This post follows a nanobody, a small single-domain antibody, as replacements were tried in its binding loops against NapD from Alphaproteobacteria. NapD is a chaperone that helps periplasmic nitrate reductase mature, and the chain used here may be one domain of it. Every structure below is a computed model, and each outcome is a predicted change in binding rather than one seen in an experiment.

Target, NapD: MSISSLVMHVRPEAIDAVTVALGEFEGVELHAVTEDSRLVVTVDQPDNRKASDTLTRLQGLSGVLNASLIYNYFEPDTDAKEEGDDSL

Starting nanobody: EVQLVESGGGLVEAGGSLRLSCVASGLTRPLKSPAWFRQVPGQEREFVSHIRAFDDRTYYADSVKGRFTISRDNAKNAMYLQMNELKPDDTAVYYCAAAYVRVSAISEPSLYTFWGQGTQVTVSS

Computed backbone of the complex, before any changes:
């Protein structure tokens, strides 16, 4: 599993539209909306690859100026194989 | 356009009960963060209750625990607030609120996207 924390800087007039759009994403949770138009969001995905894809899509949302990864935690499966980051 | 419409408010004597309803229309996806807030004129909106759509876990403000029960009906796009043992201090306009996204700070009004117009609850002593 992969848990990422991001800060999304959003144009003030787009905050509501971006918040609505976040509902389209699996594993996304909204933690805060700041006075300087930043959204604090976590992305919980099965692996780092899916988390990275989600981050890319969030950055592409209309009204999003940038999305910065603040923290990433990744825990691989307990399978004895070398698949720790699920890069493919 | 998403609309939340509250109903079920009114005048009730202390110790009485009311059941509030909130019906959502215009949804393009399920609501993930249904909640109830209330407001006394001249004061900020106060958190009352939240039901987490993922697992139906319920949360309540300390002032209403044990007396109020939140529930929902996904088939009707509705949520409810059963209010028992009402006190004069419960007098307020009650608002339903919701979001398409999960919210962690459940008592923070700024995280909720959609709001109803409110229904008045008046508890006389």
């Amino acid at each position: 599993m992969s848990i990422s924390s991001l800060v999304m800087h959003v144009r003030p007039e787009a905050i509501d539209a971006v918040t609505v759009a976040l509902g389209e994403f699996e594993g996304v949770e909204l933690h805060a909306v700041t006075e300087d138009s930043r959204l604090v969001v976590t992305v919980d995905q099965p692996d780092n690859r899916k988390a990275s894809d989600t981050l890319t899509r969030l950055q592409g949302l209309s009204g999003v100026l940038n999305a910065s990864l603040i923290y990433n935690y990744f825990e691989p499966d307990t399978d004895a194989k070398e698949e720790g980051d699920d890069s493919l | 356009e998403v609309q939340l419409v509250e109903s079920g408010g009114g005048l009730v004597e202390a110790g009485g009960s009311l059941r509030l309803s909130c019906v959502a229309s215009g949804l393009t996806r399920p609501l993930k963060s249904p909640a109830w807030f209330r407001q006394v004129p001249g004061q900020e909106r106060e958190f009352v209750s939240h039901i987490r759509a993922f697992d139906d876990r319920t949360y309540y403000a300390d002032s209403v625990k044990g007396r109020f029960t939140i529930s929902r009906d996904n088939a009707k796009n509705a949520m409810y607030l059963q209010m028992n043992e009402l006190k004069p201090d419960d007098t307020a306009v009650y608002y339903c609120a919701a979001a398409y996204v999960r919210v962690s700070a459940i008592s923070e009004p700024s995280l909720y996207t959609f709001w109803g117009q409110g229904t008045q609850v008046t508890v006389s002593s």

Residues are numbered straight along each chain, so antibody numbering schemes don't apply. The site on NapD combines a helix stretch, from Asp16 to Glu24, with a neighbouring strand, from Val28 to Val33. Ser87, in a loop near the end of the chain, lies at the edge. The surface is mixed: Val20, Leu22, Val28 and Leu30 are greasy, Glu24 and Glu29 are negatively charged, and Gly23 has no side chain at all.

In the starting model, the nanobody's third loop (CDR3) did most of the work. Val101 sat against Leu22, Val28, Glu29 and Leu30, while the backbones of Arg102 and Ser104 hydrogen-bonded with the backbone of Leu30. Tyr100 and Phe114 leaned on Val20, and Leu111 covered Leu30, His31 and Ala32. From the first loop (CDR1), Arg29 formed a salt bridge with Glu24. This was the first baseline.

The first round paired R29N in CDR1 with F54R in the second loop (CDR2). Predicted affinity decreased, and the baseline stayed. Arg29 had paired with Glu24 and hydrogen-bonded to the backbone of Val20; Phe54 had no lasting contact with NapD. The variant's pose was too uncertain to read new contacts from. Asparagine has no charge, so it couldn't have kept the salt bridge, but with two replacements made together the cause remains open.

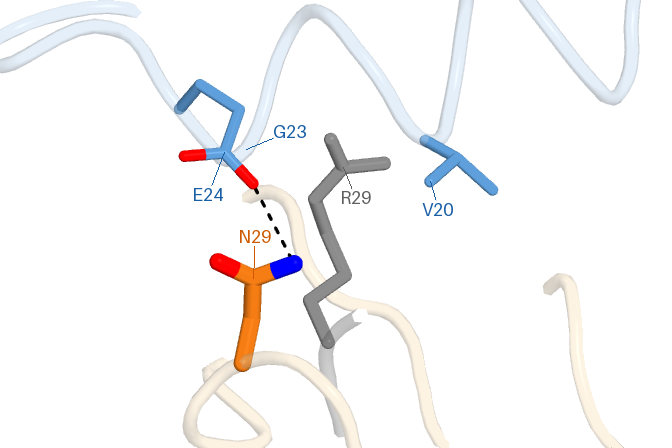
R29N with the target's Val20, Gly23 and Glu24; the old side chain is gray, the new one orange and the target's residues blue. Only one of the repeated predictions is pictured each time, with dashes for its possible hydrogen bonds; the text follows the consensus of the predictions, so the two can differ.

Next, F54R was combined with A105S in CDR3. The modelled interaction got weaker, so neither replacement was kept. Ala105 had only grazed the target's His31, and Phe54 had been idle. Again the model placed the variant without confidence, and such slight starting contacts don't explain the drop.

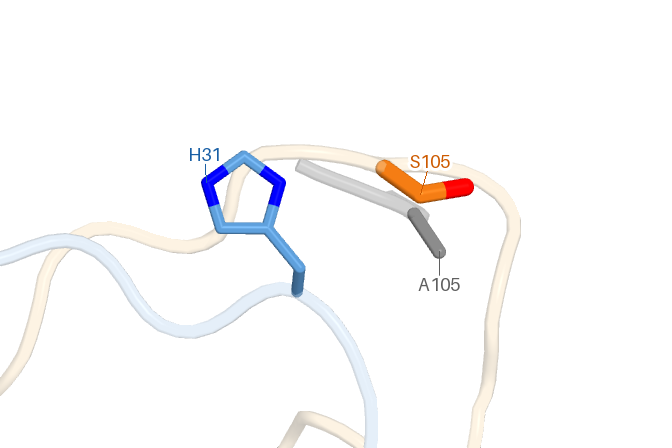
A105S near the target's His31.

The following round made three replacements: F54R again, with Y100S and A105N in CDR3. Predicted affinity rose by a large margin, and all three entered the baseline. Tyr100 had touched only Val20. Ser100 lay against both Thr19 and Val20, and its side chain hydrogen-bonded to their backbones. Nearby, Val101 gained Gly23 while losing Glu29, Arg102 formed a salt bridge with Glu29, and Thr113 reached Asp16. Neither Arg54 nor Asn105 held a steady contact. A smaller residue at 100 may have let the loop settle closer, though this round alone couldn't separate the three.

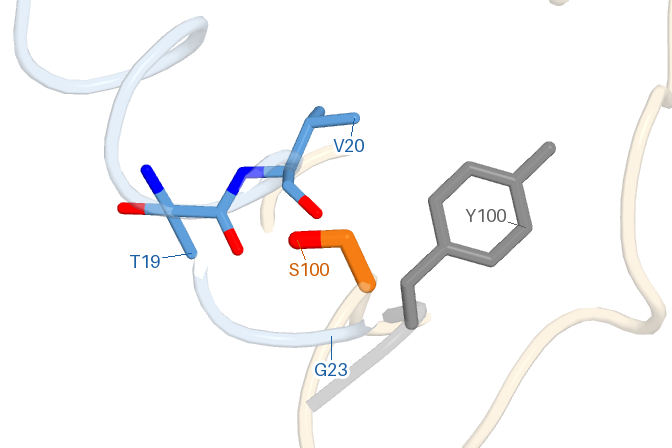
Y100S with the target's Thr19, Val20 and Gly23.

A single CDR1 replacement came next, K32Q. Predicted affinity fell, and the baseline kept its lysine. Lys32 had only brushed Gly23, and Gln32 lost even that. The contact is too small to account for much; one possibility is that a positive charge helps near a surface that carries acidic residues.

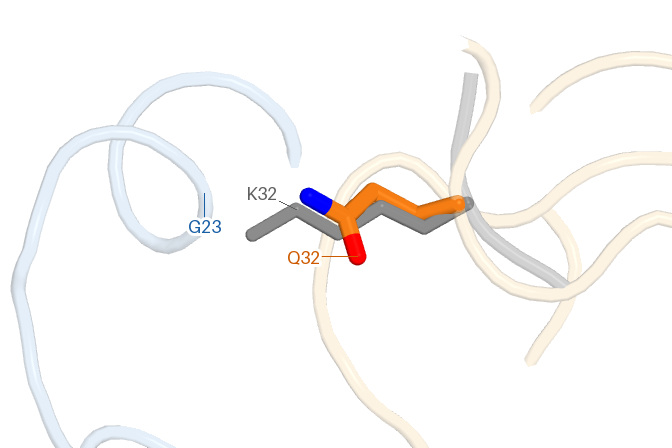
K32Q near the target's Gly23.

S100Y then put the original tyrosine back, leaving Arg54 and Asn105 in place. The modelled interaction became far weaker, and the replacement was dropped. Ser100's hydrogen bonds and its contacts with Thr19 and Val20 could no longer be counted on, because no trustworthy pose emerged. This was an informative test: with the other two residues held fixed, serine was strongly preferred to tyrosine. Tyrosine's bulk is a likely reason.

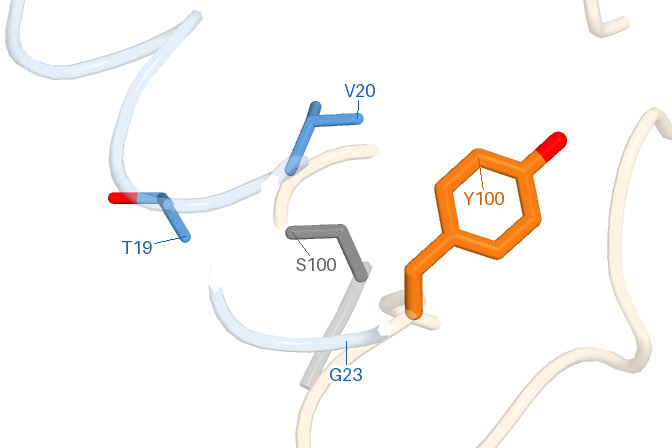
S100Y with the target's Thr19, Val20 and Gly23.

Another three-part round changed R29L, K32T and S100G. Predicted affinity decreased greatly, and the baseline was unchanged. Arg29 had paired with Glu24, Lys32 had skimmed Gly23, and Ser100 had held Thr19 and Val20. The model couldn't place the new version reliably. Together the replacements removed two positive charges and the whole side chain at 100, and nothing here shows which loss counted most.

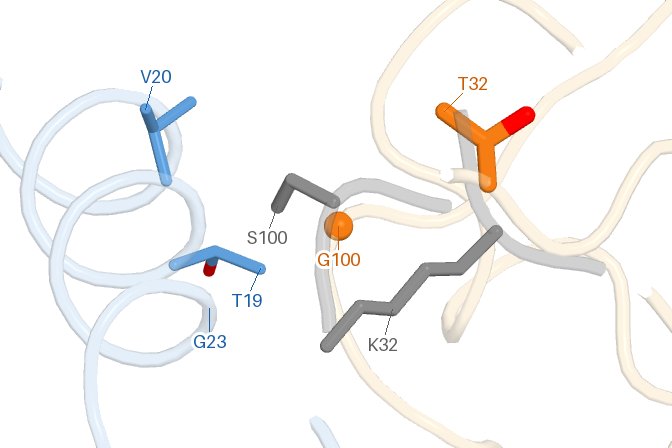
S100G and K32T, laid onto the earlier design's pose, with the target's Thr19, Val20 and Gly23.

V103I, in the middle of CDR3, was tried alone. Predicted affinity increased, and Ile103 joined the baseline. Both the old valine and the new isoleucine made only glancing contact with Glu29 and Leu30, so the listed contacts don't explain the gain. Isoleucine is slightly larger and just as nonpolar, which may suit the edge of Leu30, but that is a tentative reading.

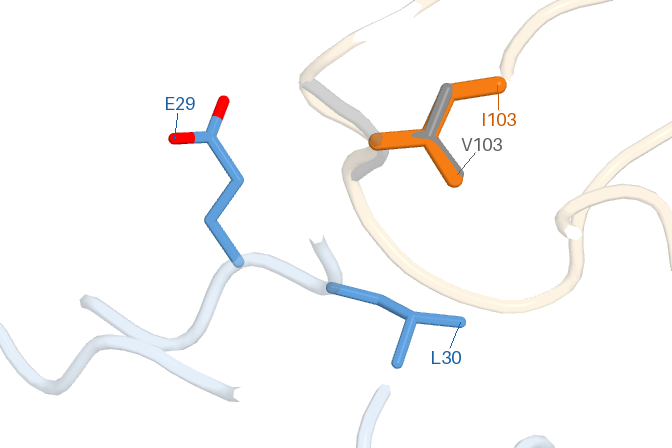
V103I near the target's Glu29 and Leu30.

R102T tested the neighbouring residue. The modelled interaction got weaker, and arginine stayed. Thr102 still rested on Glu29 and kept the backbone hydrogen bond with Leu30, but the salt bridge to Glu29 was gone. Ser100 and Thr113 each picked up a hydrogen bond to Thr19, although Ser100 no longer lay snugly against that residue. The new hydrogen bonds evidently didn't make up the difference in the prediction, and the lost charge pairing is the simplest explanation.

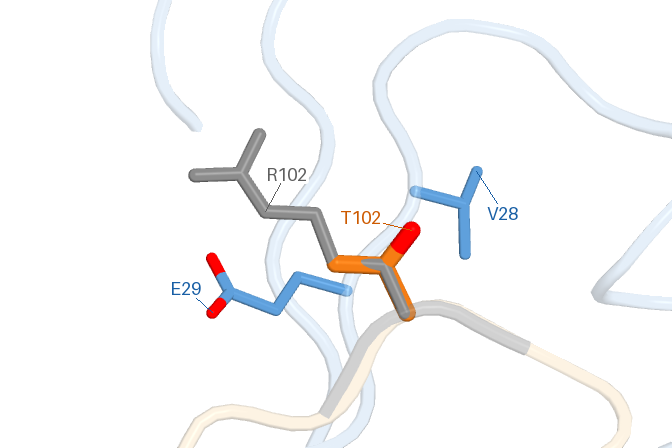
R102T with the target's Val28 and Glu29.

The next round brought S100Y back alongside I106V and S107A, all in CDR3. Predicted affinity fell sharply, and none was adopted. This time the pose could be read: Tyr100 touched Val20 but lost Thr19 and the hydrogen bonds, and Val101 came away from Gly23. Residues 106 and 107 had no steady contact before or after. The tyrosine is the likelier culprit, given how it fared alone.

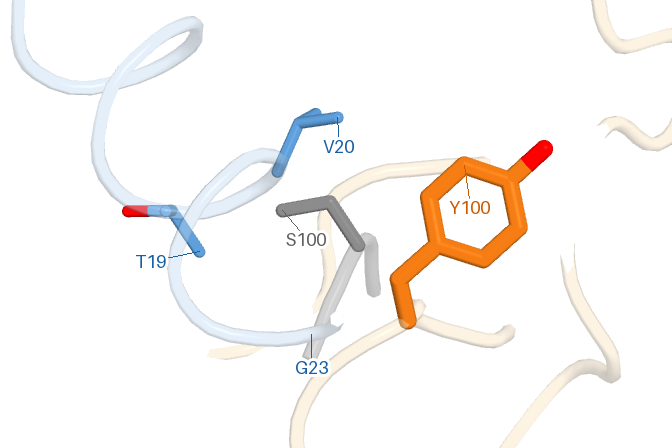
S100Y with the target's Thr19, Val20 and Gly23.

Then S100Y appeared with K32Q and N105S. The modelled interaction weakened by a wide margin, and the baseline held. Tyr100 again kept only Val20, and Val101 again lost Gly23. Gln32 gave up Lys32's light touch on Gly23, while Ser105 gained an equally light one on His31. Tyrosine's size may once more have disturbed the fit, but the three effects can't be divided.

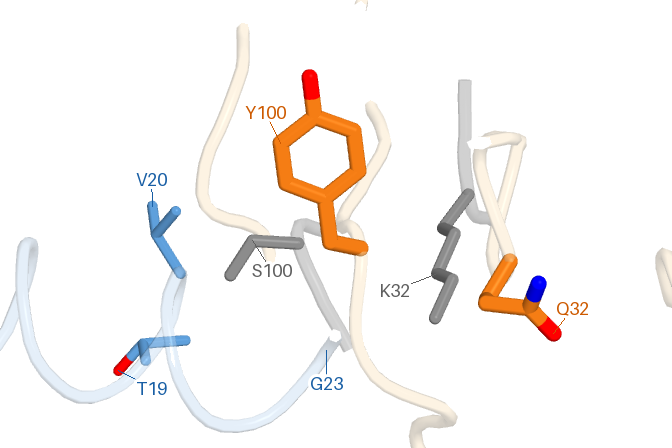
S100Y and K32Q with the target's Thr19, Val20 and Gly23.

A close relative followed: S100Y and N105S, with Lys32 left alone. Predicted affinity again decreased greatly, and both were set aside. Tyr100 and Val101 showed the same losses. There were gains elsewhere, as the backbone of Ser104 hydrogen-bonded to Glu29 and Leu111 reached Val33, yet they didn't rescue the design. Keeping Lys32 was therefore not enough to offset this pair.

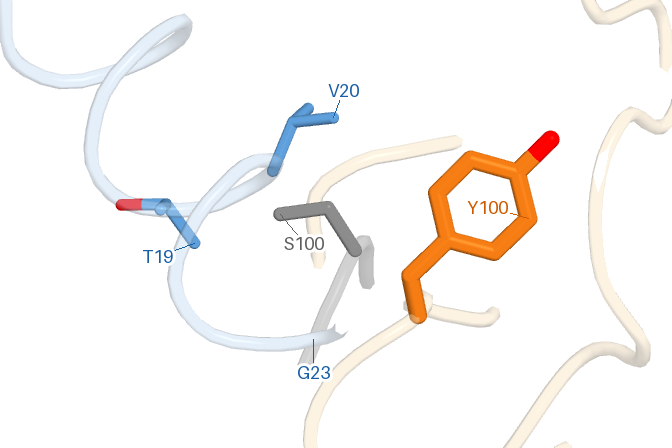
S100Y with the target's Thr19, Val20 and Gly23.

R29V in CDR1 and S100A in CDR3 were introduced together. Predicted affinity rose, and both became part of the baseline. Arg29 had rested on Gly23 and paired with Glu24; Val29 merely skimmed Glu24. Ala100 gave up serine's hydrogen bonds but still lay against Thr19 and Val20, and Val101 gained Thr19. So neither the salt bridge nor those hydrogen bonds was indispensable in the model. Small, nonpolar Ala100 may suit this close spot, but the two replacements were never separated.

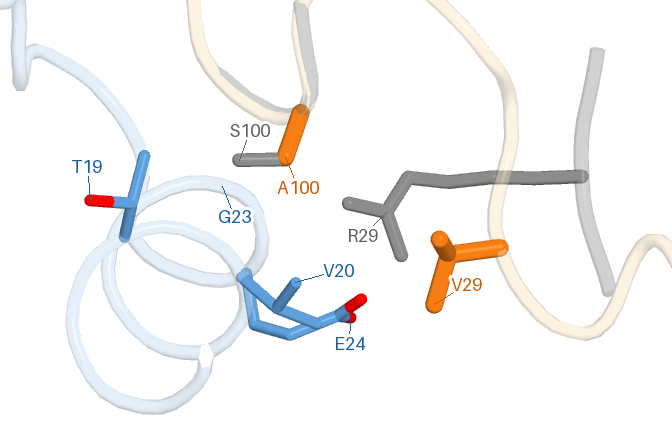
S100A and R29V with the target's Thr19, Val20, Gly23 and Glu24.

The next pair, A100V and V101S, altered adjacent CDR3 residues. The modelled interaction became much weaker, and the baseline stood. Ala100 had touched Thr19 and Val20, while Val101 had nestled among Thr19, Leu22, Gly23 and Leu30. No dependable pose remained. Serine is smaller and more polar than valine, so it is probably a poor match for Leu22 and Leu30; valine's extra bulk at 100 may have hurt too.

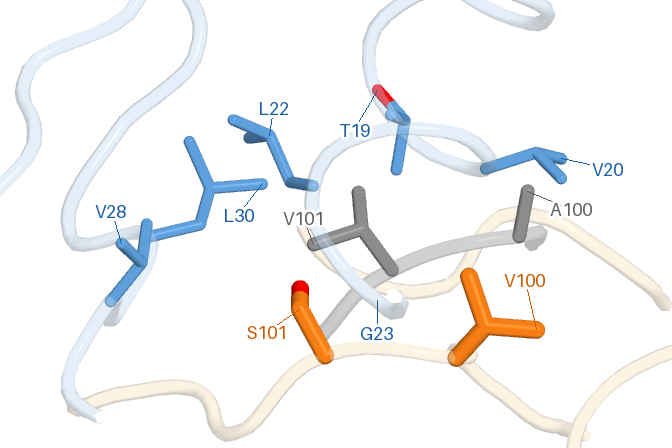
V101S and A100V with the target's Thr19, Val20, Leu22, Gly23, Val28 and Leu30.

V29R restored the original arginine in CDR1, and S104N joined it in CDR3. Predicted affinity decreased, so Val29 and Ser104 remained. Arg29 recovered its salt bridge with Glu24 and a hydrogen bond to the backbone of Val20. Asn104 still contacted Glu29 and His31, including a hydrogen bond to His31, but its backbone lost the bond with Leu30. That loss may explain the result, though Arg29 could also have contributed.

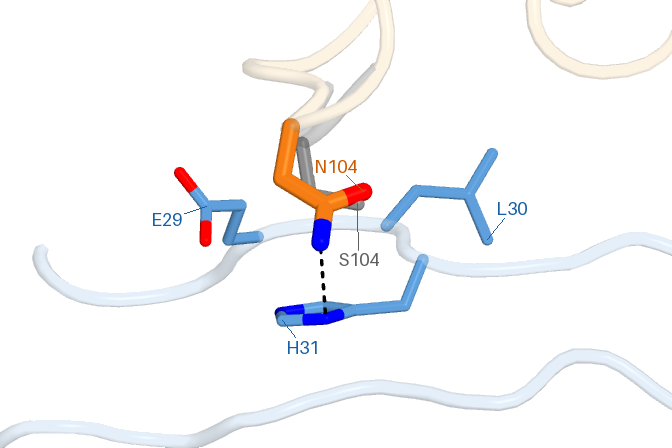
S104N with the target's Glu29, Leu30 and His31.

R54Q tested the CDR2 arginine by itself. Predicted affinity was essentially unchanged, and the baseline kept Arg54. Arginine had only skimmed Ser87, and glutamine made no lasting contact. With so little at stake in the model, the flat result is unsurprising.

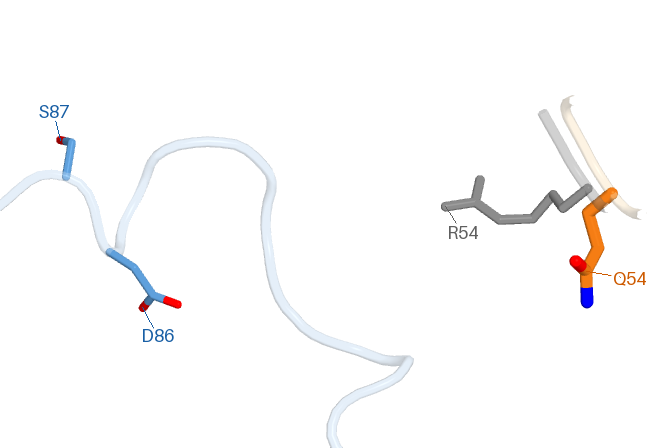
R54Q near the target's Asp86 and Ser87.

Another round combined R54K in CDR2 with R102E and S110N in CDR3. The modelled interaction weakened greatly, and all three were rejected. Glu102 kept the backbone hydrogen bond with Leu30 but placed a negative charge close to Glu29, also negative. Asn110 gained a side-chain hydrogen bond to the backbone of Val33, and Leu111 reached Val33 as well, while Ala100 and Val101 both lost Thr19. Repulsion between like charges is the likeliest reason, though the trio wasn't untangled.

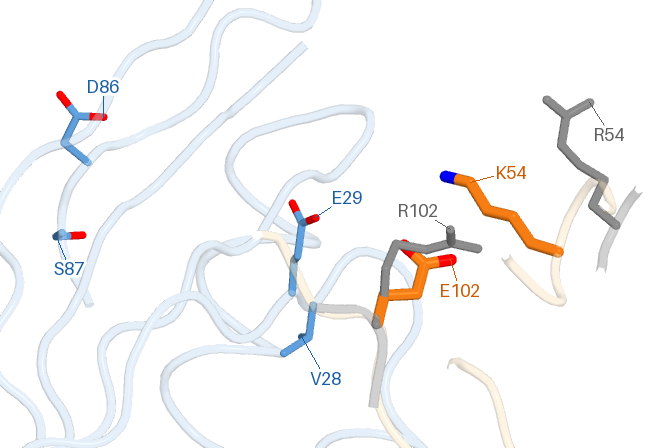
R102E and R54K with the target's Val28, Glu29, Asp86 and Ser87.

That left the baseline with Val29, Arg54, Ala100, Ile103 and Asn105 as the best design overall, its predicted affinity far above the starting nanobody's.

Final nanobody: EVQLVESGGGLVEAGGSLRLSCVASGLTVPLKSPAWFRQVPGQEREFVSHIRARDDRTYYADSVKGRFTISRDNAKNAMYLQMNELKPDDTAVYYCAAAAVRISNISEPSLYTFWGQGTQVTVSS

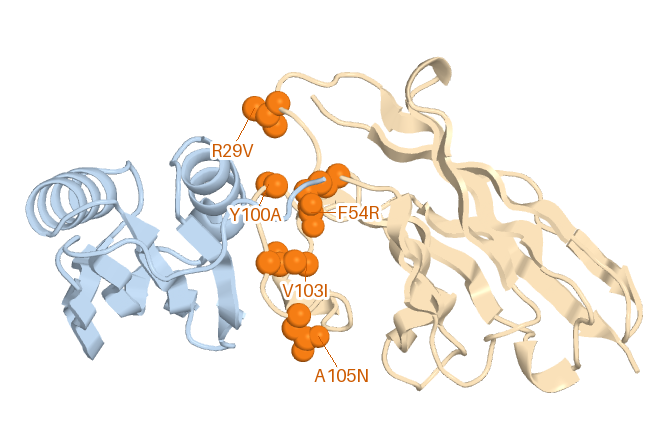
The whole final complex, with the target pale blue, the binder pale orange and the side chains that differ from the start as orange spheres.

What does this face of NapD want from a binder? The predictions favor a CDR3 that lies close along the helix and strand. Position 100 calls for a small side chain beside Thr19 and Val20. Serine clearly outdid tyrosine, and alanine did better still in a round shared with R29V; glycine and valine failed only in mixed rounds, so their own effects are uncertain. Position 101 appears to want a nonpolar residue such as valine among Thr19, Leu22, Gly23 and Leu30.

At 102, a positive charge suits Glu29: threonine was worse, and glutamate came with a large loss. At 103, isoleucine was preferred to valine for reasons the contacts don't show. Ser104 is worth keeping for its bonds to Leu30 and His31, although asparagine was tested only alongside V29R. Leu111, against Leu30, His31 and Ala32, and Thr113, near Asp16, also belong to the final interface but were never varied.

Outside CDR3, the predictions favor keeping Lys32. Position 54 tolerated glutamine as well as arginine, and the separate effects of positions 29 and 105 remain unsettled. Above all, the models advise against bulk at 100, polarity at 101 and negative charge at 102.